# A nanobody interface on a plasmid pRGI00936 protein

The most distinctive residue of this site is an aspartate in the middle of an acidic run, where a loop leads into a helix lined with hydrophobic side chains. The target is a protein from the uncultured bacterium plasmid pRGI00936, and the binder is a nanobody. Every structure and outcome on this page was computed, not measured, so experiments might tell a different story.

Target sequence: MYKVSEVAKLVGVSTAAIYKELKRIDNKFITVDNGKKFITEEGFRYFQERYKSKESVRVDDDIVRSLLAQMEEKDRQIAERDKQINQLIEQSKNYQILLKTEQDKMVIVAQEKPKLLSRLFHR

Starting nanobody: EVQLVESGGGLVQAGESLRLSCAASGSTSIPVLRGWYRQPPGKQREGVAAIDYRDITRYAESVKGRFAISKANAKNTVYLQMNSLRPEDTAVYYCKVQTFDGPYWGQGTQVTVSS

Here is the predicted structure of the unmutated complex.
Amino acid sequence: MYKVSEVAKLVGVSTAAIYKELKRIDNKFITVDNGKKFITEEGFRYFQERYKSKESVRVDDDIVRSLLAQMEEKDRQIAERDKQINQLIEQSKNYQILLKTEQDKMVIVAQEKPKLLSRLFHR
Amino acid sequence: EVQLVESGGGLVQAGESLRLSCAASGSTSIPVLRGWYRQPPGKQREGVAAIDYRDITRYAESVKGRFAISKANAKNTVYLQMNSLRPEDTAVYYCKVQTFDGPYWGQGTQVTVSS
Repeated sequence: MYKVSEVAKLVGVSTAAIYKELKRIDNKFITVDNGKKFITEEGFRYFQERYKSKESVRVDDDIVRSLLAQMEEKDRQIAERDKQINQLIEQSKNYQILLKTEQDKMVIVAQEKPKLLSRLFHR
Repeated sequence: EVQLVESGGGLVQAGESLRLSCAASGSTSIPVLRGWYRQPPGKQREGVAAIDYRDITRYAESVKGRFAISKANAKNTVYLQMNSLRPEDTAVYYCKVQTFDGPYWGQGTQVTVSS
């Protein structure tokens, strides 16, 4: 069961407007507790549909902000990872060039001084 | 005093399903927004799913298509159906209910998914 003032706030009308409607509508939309009128779940759905075009309540939605922040952080991390991947690709290309240079030096040494190459591979 | 009681957590194998429940007691304020958060081991708490008073649902991208949030207003209860569970879904799951009187949090229920 719901407070009349909260229903009025959510559907974008005055509390007085809700009380006027309550005088004319089905009693199953109303319940009374300790002399105070409350709106039932069925009554709340009735008022939501009746005033659907007037709903303007901005719901403070910290879970949506949390979900959007997670998406933004993931987008930022992806961009940073892409940058790091490109840097690592360049480093790998540089190491491949360096490795080939060292391999070429070892081939030259093996052709000129085979005994020296044997010592390099046994360390 | 408003209290939220989570249930339905436990240990399951990957690919299985669980249904979490969060029952509220003691509140007369409209639940404007109901949601589920989770805290994976060693990580910050993150939003999982939400349903507002208009029945609009929102989901984390990582759970879309696998999880479904729903409510039973007559029971003042919100549910999280978790299908096709993965080891990365392992976390403590928290229920949150936002009302005009402020936010309320559950104590959490452990969900553990083994491969």

Numbering runs sequentially along each chain. The central aspartate is the target's D61, flanked by D60 and D62, with I63, V64, L67 and L68 following. In the starting model, the binder's CDR3 residue K96 formed a salt bridge with D62, and L33 in CDR1 sat against D61 and I63. Further along, I30, Y53 and F100 of the binder met L10 of the target.

## CDR2 and the acidic loop

The first candidate combined R58F in CDR2 with K96R in CDR3. Binder R58 had rested on target V64, while K96 paired with D62. When both mutations were introduced into the starting design, predicted binding held steady, so neither was carried forward. F58 still met V64, and R96 paired with D61 instead. The similar contacts and retained positive charge may explain the small effect.

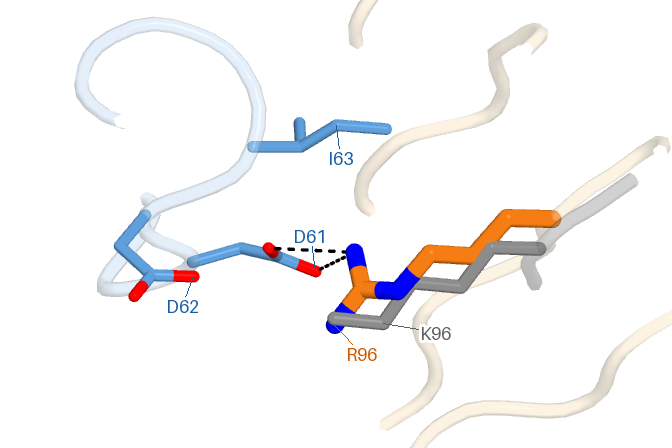
Close-up of K96R, with the old side chain in gray, the new one in orange and target residues D61, D62 and I63 in blue. In every panel, a dashed line is a polar contact in that particular model; the discussion ignores those that don't recur across predictions.

Next came Y53W and Y59V, both in CDR2. Y53 had touched L10 and V59 and made a backbone hydrogen bond to Q48; Y59 only grazed L67. Y53W with Y59V: a better predicted binder, and both were carried forward as the best design so far. W53 kept the Q48 bond and spread over L10, V11, F44, F47 and Y51, while V59 still only grazed L67. The larger aromatic ring of tryptophan probably suited this mostly hydrophobic surface.

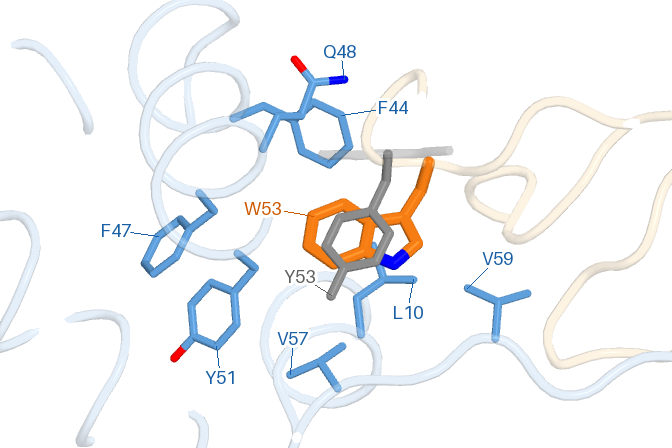
Close-up of Y53W, with target residues L10, F44, F47, Q48, Y51, V57 and V59.

## CDR1 and CDR2 across the hydrophobic surface

Another candidate carried L33F in CDR1 and K96L in CDR3. L33 had touched V59, D61, I63 and V64, and K96 had formed a salt bridge with D61. When this pair was modeled, the complex was predicted to be destabilized, and the mutations were dropped. The binding pose shifted; F33 met V64 and L67, while L96 had no steady partner on the target. An uncharged leucine cannot replace the salt bridge to D61, a likely part of the loss.

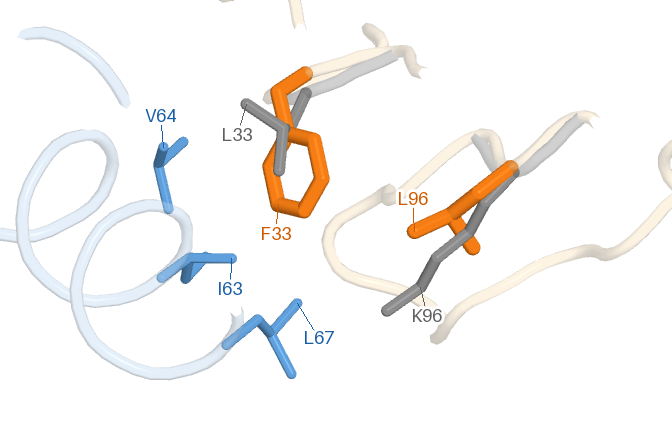
Close-up of L33F and K96L, with the old binder laid onto the new pose and target residues I63, V64 and L67.

I30Q in CDR1 was then paired with R54K in CDR2. I30 had covered Y2, E6, L10 and F44, with a backbone hydrogen bond to E6, and R54 had contacted Y51 and hydrogen-bonded to its backbone. The variant's interface was predicted to bind worse, so the best design so far was unchanged. Q30 kept Y2 and E6 but lost L10 and F44, and binder K54 bonded to the backbone of target K54 instead. Polar glutamine probably suits the hydrophobic part of this contact less well, though the effect of R54K was not separated.

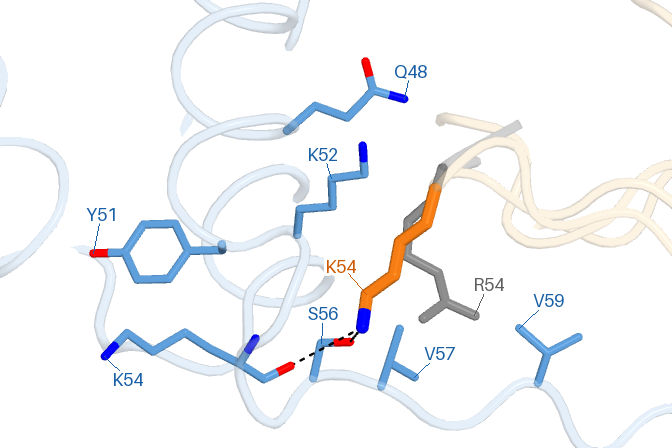
Close-up of R54K, with target residues Q48, Y51, K52, K54, S56, V57 and V59.

Two CDR2 mutations followed, W53Y and I56R. W53 had its broad contact around L10 and F44, and I56 rested on K52. For predicted binding, the pair was strongly harmful, and it was not kept. In a shifted pose, Y53 kept L10, F44 and the backbone bond to Q48 but lost V11, F47 and Y51, while R56 formed a salt bridge with D61. The smaller tyrosine ring may have cost more than the new charge pair returned.

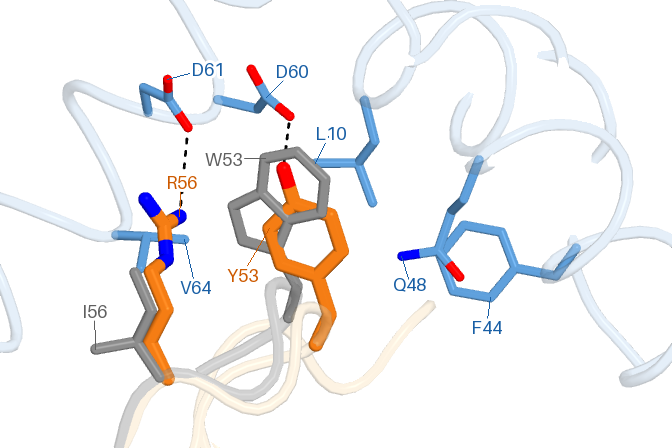
Close-up of W53Y and I56R, with the old binder laid onto the new pose and target residues L10, F44, Q48, D60, D61 and V64.

S29R in CDR1 was joined by A50V in CDR2. S29 had hydrogen-bonded to E6, and A50 had touched I63. For this variant, we'd expect binding to be weaker than that of the best design so far, which stayed in place. R29 made a salt bridge with E6 but also lay close to the like-charged K3. V50 moved to L68, and L33 lost D61 and I63 as the pose shifted. Repulsion from K3 may have offset the gain at E6.

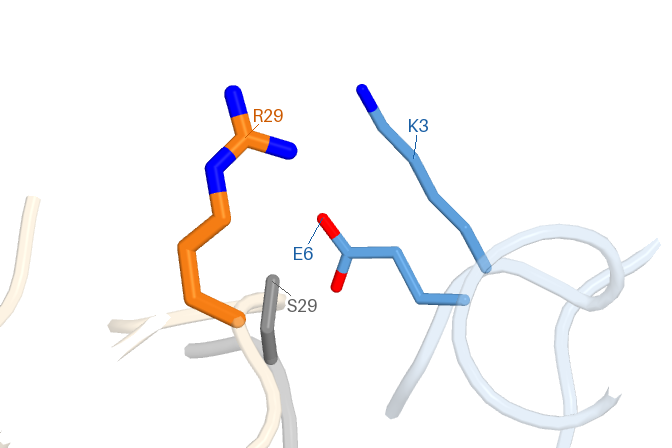
Close-up of S29R, with the old binder laid onto the new pose and target residues K3 and E6.

## Contacts around L10 and V59

V32P in CDR1 and F100G in CDR3 were tried together. V32 had touched L10 and V59; F100 had covered K9 and L10. With both introduced into the best design so far, predicted binding declined sharply, and they were discarded. The model did not settle on a reliable binding arrangement, so new contacts cannot be read. Loss of the F100 side chain, which glycine lacks, may have contributed.

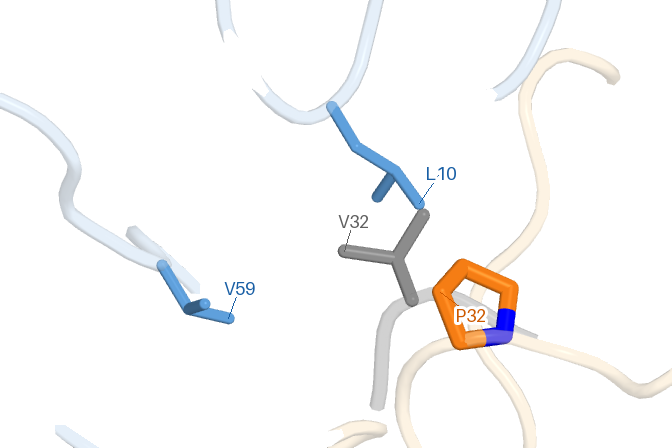
Close-up of V32P, with the variant laid onto the earlier design's pose and target residues L10 and V59.

The following candidate replaced W53 with valine and K96 with tyrosine. W53 had its wide hydrophobic contact, and K96 its salt bridge with D61. W53V with K96Y: a much worse predicted binder, leaving the best design so far as it was. No trustworthy placement emerged, so the contacts do not explain the drop directly. Valine is much smaller than tryptophan and could not cover the same surface.

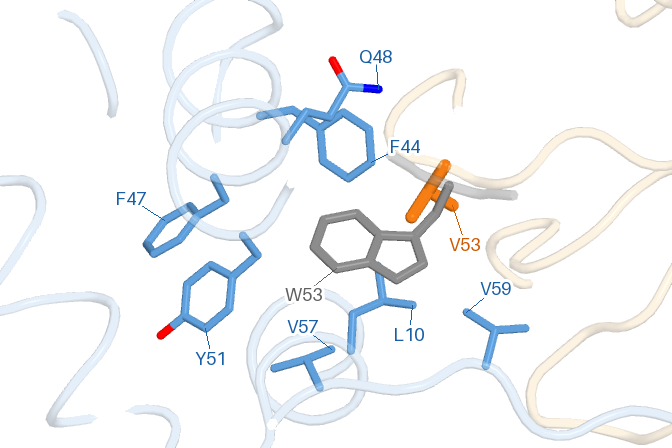
Close-up of W53V, with the variant laid onto the earlier design's pose and target residues L10, F44, F47, Q48, Y51, V57 and V59.

L33I and W53R were combined next. L33 had touched V59, D61, I63 and V64, while W53 again covered the surface from L10 to Y51. When the pair was modeled, the complex was predicted to be strongly destabilized, and neither mutation was retained. The binding arrangement was again too uncertain to interpret. A charged arginine in place of tryptophan is a poor match for such hydrophobic neighbors, a plausible contributor.

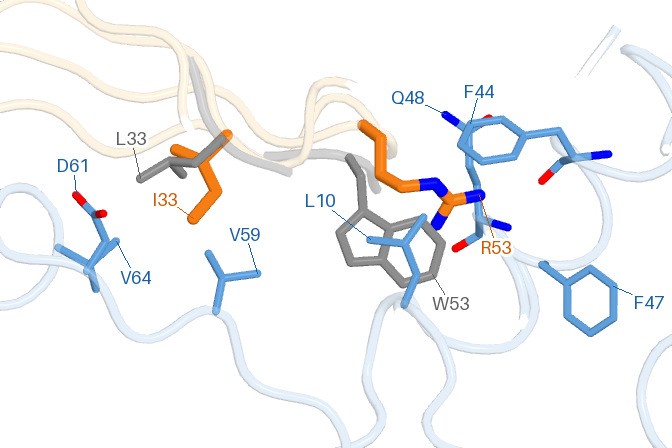
Close-up of W53R and L33I, with the variant laid onto the earlier design's pose and target residues L10, F44, F47, Q48, V59, D61 and V64.

V32I in CDR1 was paired with Q98R in CDR3. V32 had touched L10 and V59, and Q98 had made only marginal contact with D61. The variant's interface was predicted to bind better, and both mutations were carried forward. I32 kept the same neighbors, while R98 formed a salt bridge with D61. That added charge pairing probably helped, although the two mutations were not tested apart.

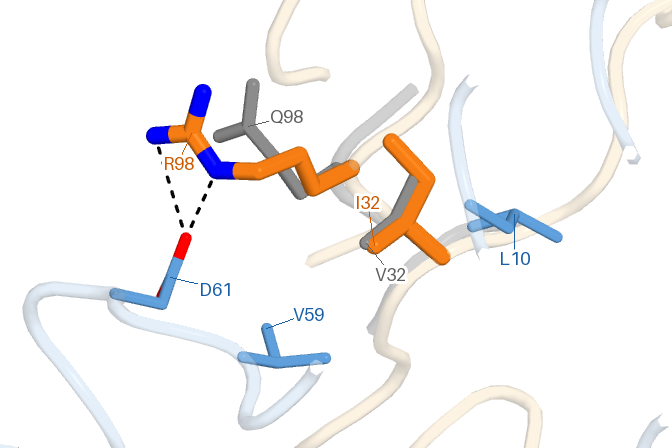
Close-up of V32I and Q98R, with target residues L10, V59 and D61.

## CDR2 near Y51 and K52

W53Y returned, now with R54V. In the updated design, W53 touched L10, V11, F44, Q48, Y51 and V57, and binder R54 contacted K52 and target R58 and hydrogen-bonded to the backbone of K52. For predicted binding, the combination was strongly harmful, and it was dropped. In a different pose, Y53 kept L10, F44 and its backbone bond to Q48, while V54 made only slight contact with Q48. Valine cannot supply the side-chain hydrogen bond that arginine made.

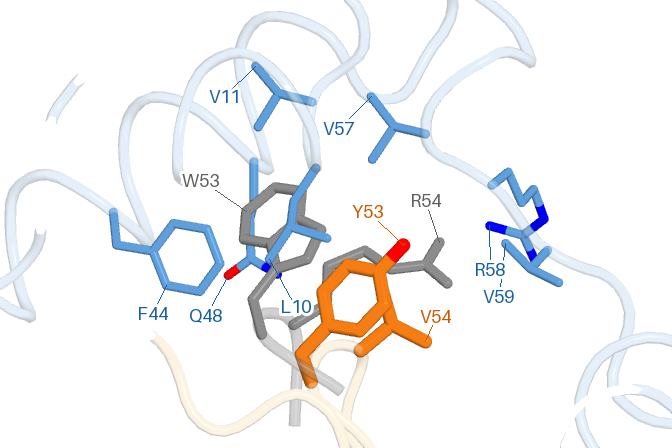
Close-up of W53Y and R54V, with target residues L10, V11, F44, Q48, V57, R58 and V59.

The next candidate set W53Y beside F100L in CDR3. W53 had the contacts just described, and F100 touched E6, K9 and L10. We'd expect this variant's binding to be much weaker than that of the best design so far, which was kept. Y53 held L10 and Q48, gained V59 and a hydrogen bond to E55, but lost F44, V11, Y51 and V57. L100 kept E6 and K9 but not L10. The reduced hydrophobic contact is a likely cause, shared between the two positions.

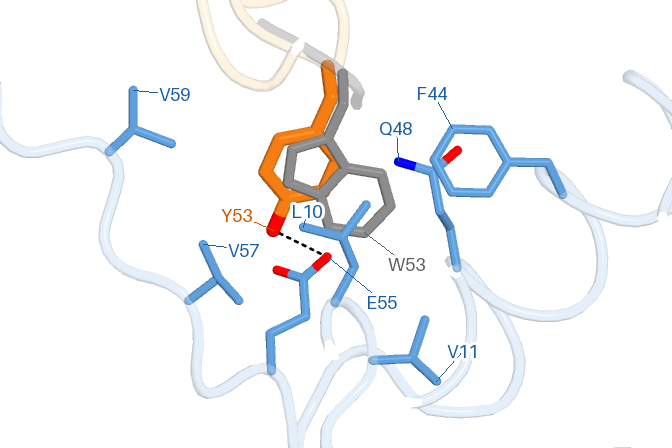
Close-up of W53Y, with target residues L10, V11, F44, Q48, E55, V57 and V59.

## CDR1 between E6 and D61

Two CDR1 mutations, S29E and L33T, were tested together. S29 had hydrogen-bonded to E6, and L33 had touched V59, D61, I63 and V64. Introduced into the best design so far, they lowered predicted binding and were not kept. E29 made only weak contact with Y2 and E6, and T33 hydrogen-bonded to D61 but lost its hydrophobic neighbors. Threonine is smaller and more polar than leucine, which may account for part of the decline.

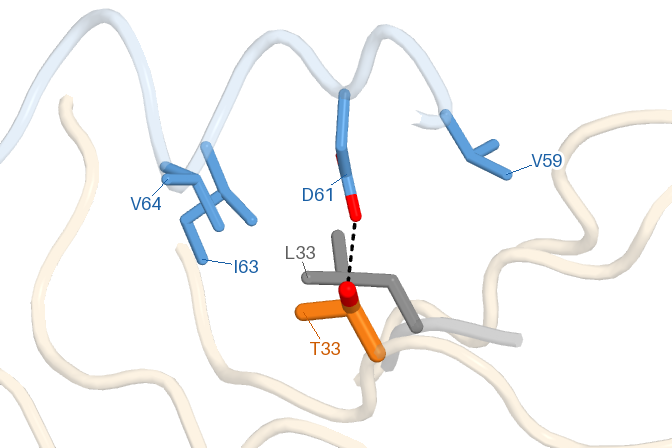
Close-up of L33T, with target residues V59, D61, I63 and V64.

## CDR2 against the V64–L68 stretch

R58F and K96R came back as a pair, now in the improved background. Binder R58 touched V64 but lay close to target R58, a like charge, and K96 paired with D61 and D62. R58F with K96R: a better predicted binder this time, and both were carried forward. F58 reached V64, L67 and L68, and R96 kept the salt bridge with D61. Replacing a positive charge near target R58 with a hydrophobic ring may explain the gain.

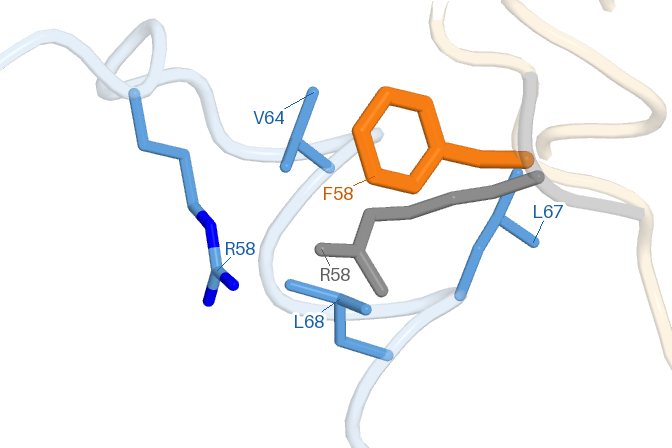
Close-up of R58F, with target residues R58, V64, L67 and L68.

I56L and F58S, both in CDR2, followed. I56 had rested on K52, and F58 on V64, L67 and L68. When they were modeled, the complex was predicted to be destabilized, so the best design so far stood. L56 kept K52, but S58 made only faint contact with L67. Small, polar serine probably could not replace phenylalanine's hydrophobic contact.

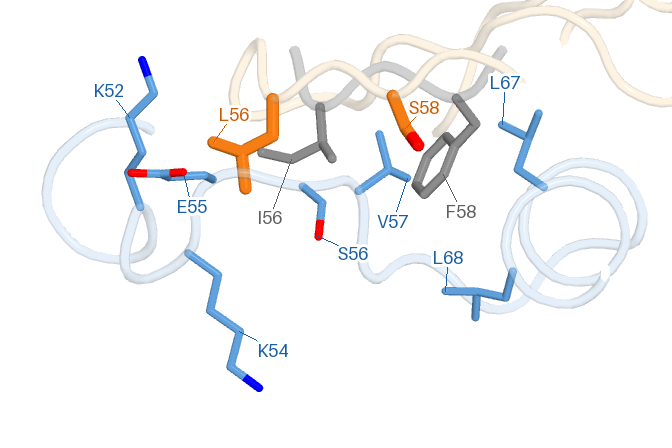
Close-up of F58S and I56L, with target residues K52, K54, E55, S56, V57, L67 and L68.

## CDR1 near K3 and L10, with CDR2 and CDR3 partners

I32N was combined with A50V. I32 had touched L10 and V59, and A50 had touched I63. The variant's interface was predicted to bind far worse, and neither mutation was kept. The modeled placement was unreliable, so contacts offer no direct explanation. Polar asparagine is a poor substitute for isoleucine beside L10 and V59, which may have contributed.

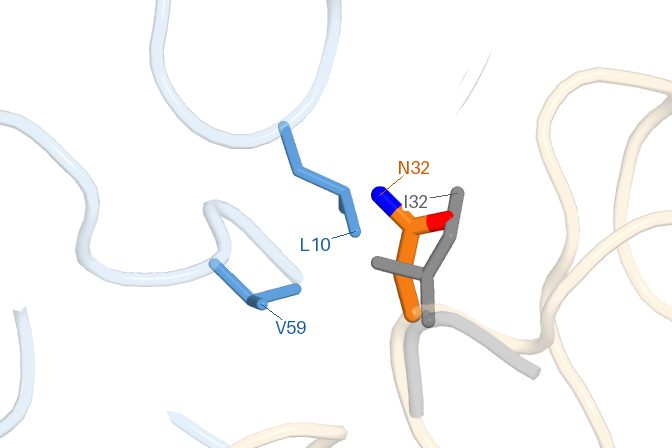
Close-up of I32N, with the variant laid onto the earlier design's pose and target residues L10 and V59.

T28S in CDR1 was tried with R96K in CDR3. T28 had only brushed K3 and E6, while R96 held its salt bridge with D61. For predicted binding, the pair was strongly harmful, and it was set aside. No dependable arrangement emerged. Both replacements are chemically mild, and the contacts do not explain so large a drop.

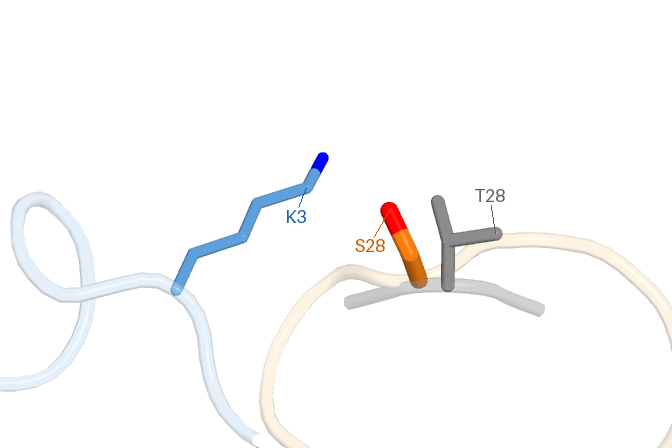
Close-up of T28S, with the variant laid onto the earlier design's pose and target residue K3.

## The overall best design

The best design overall carried V32I, Y53W, R58F, Y59V, K96R and Q98R. It was predicted to bind far better than the starting nanobody, with moderate confidence in its modeled interface.

Final nanobody: EVQLVESGGGLVQAGESLRLSCAASGSTSIPILRGWYRQPPGKQREGVAAIDWRDITFVAESVKGRFAISKANAKNTVYLQMNSLRPEDTAVYYCRVRTFDGPYWGQGTQVTVSS

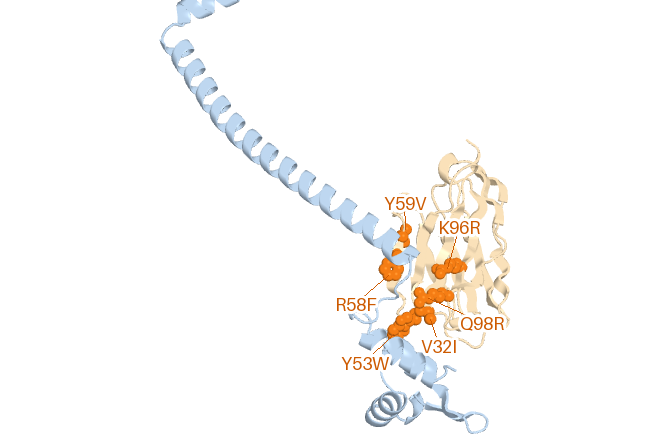
The whole final complex, with the target in pale blue, the binder in pale orange and the side chains that differ from the start as orange spheres.

## What this target wants from a binder

The predictions favor a large aromatic residue at binder position 53, where tryptophan spans L10, V11, F44, Y51 and V57. Tyrosine, valine and arginine there all appeared in much weaker candidates, though always with a second mutation. Nearby, they favor hydrophobic side chains at 30 and 32 and phenylalanine at 100, all facing L10.

Against D61, they favor positive charge at 96 and 98. Leucine and tyrosine at 96 came with losses, while the choice between lysine and arginine remains unsettled. At 58, phenylalanine suits V64, L67 and L68, but its benefit depended on the rest of the design and was never separated from K96R.

The predictions also favor keeping serine at 29, leucine at 33, alanine at 50 and arginine at 54. Changes at each accompanied weaker predicted binding, but always in pairs, so the individual costs remain uncertain. The clearest things to avoid are polar or small replacements on the hydrophobic surface and loss of positive charge facing D61.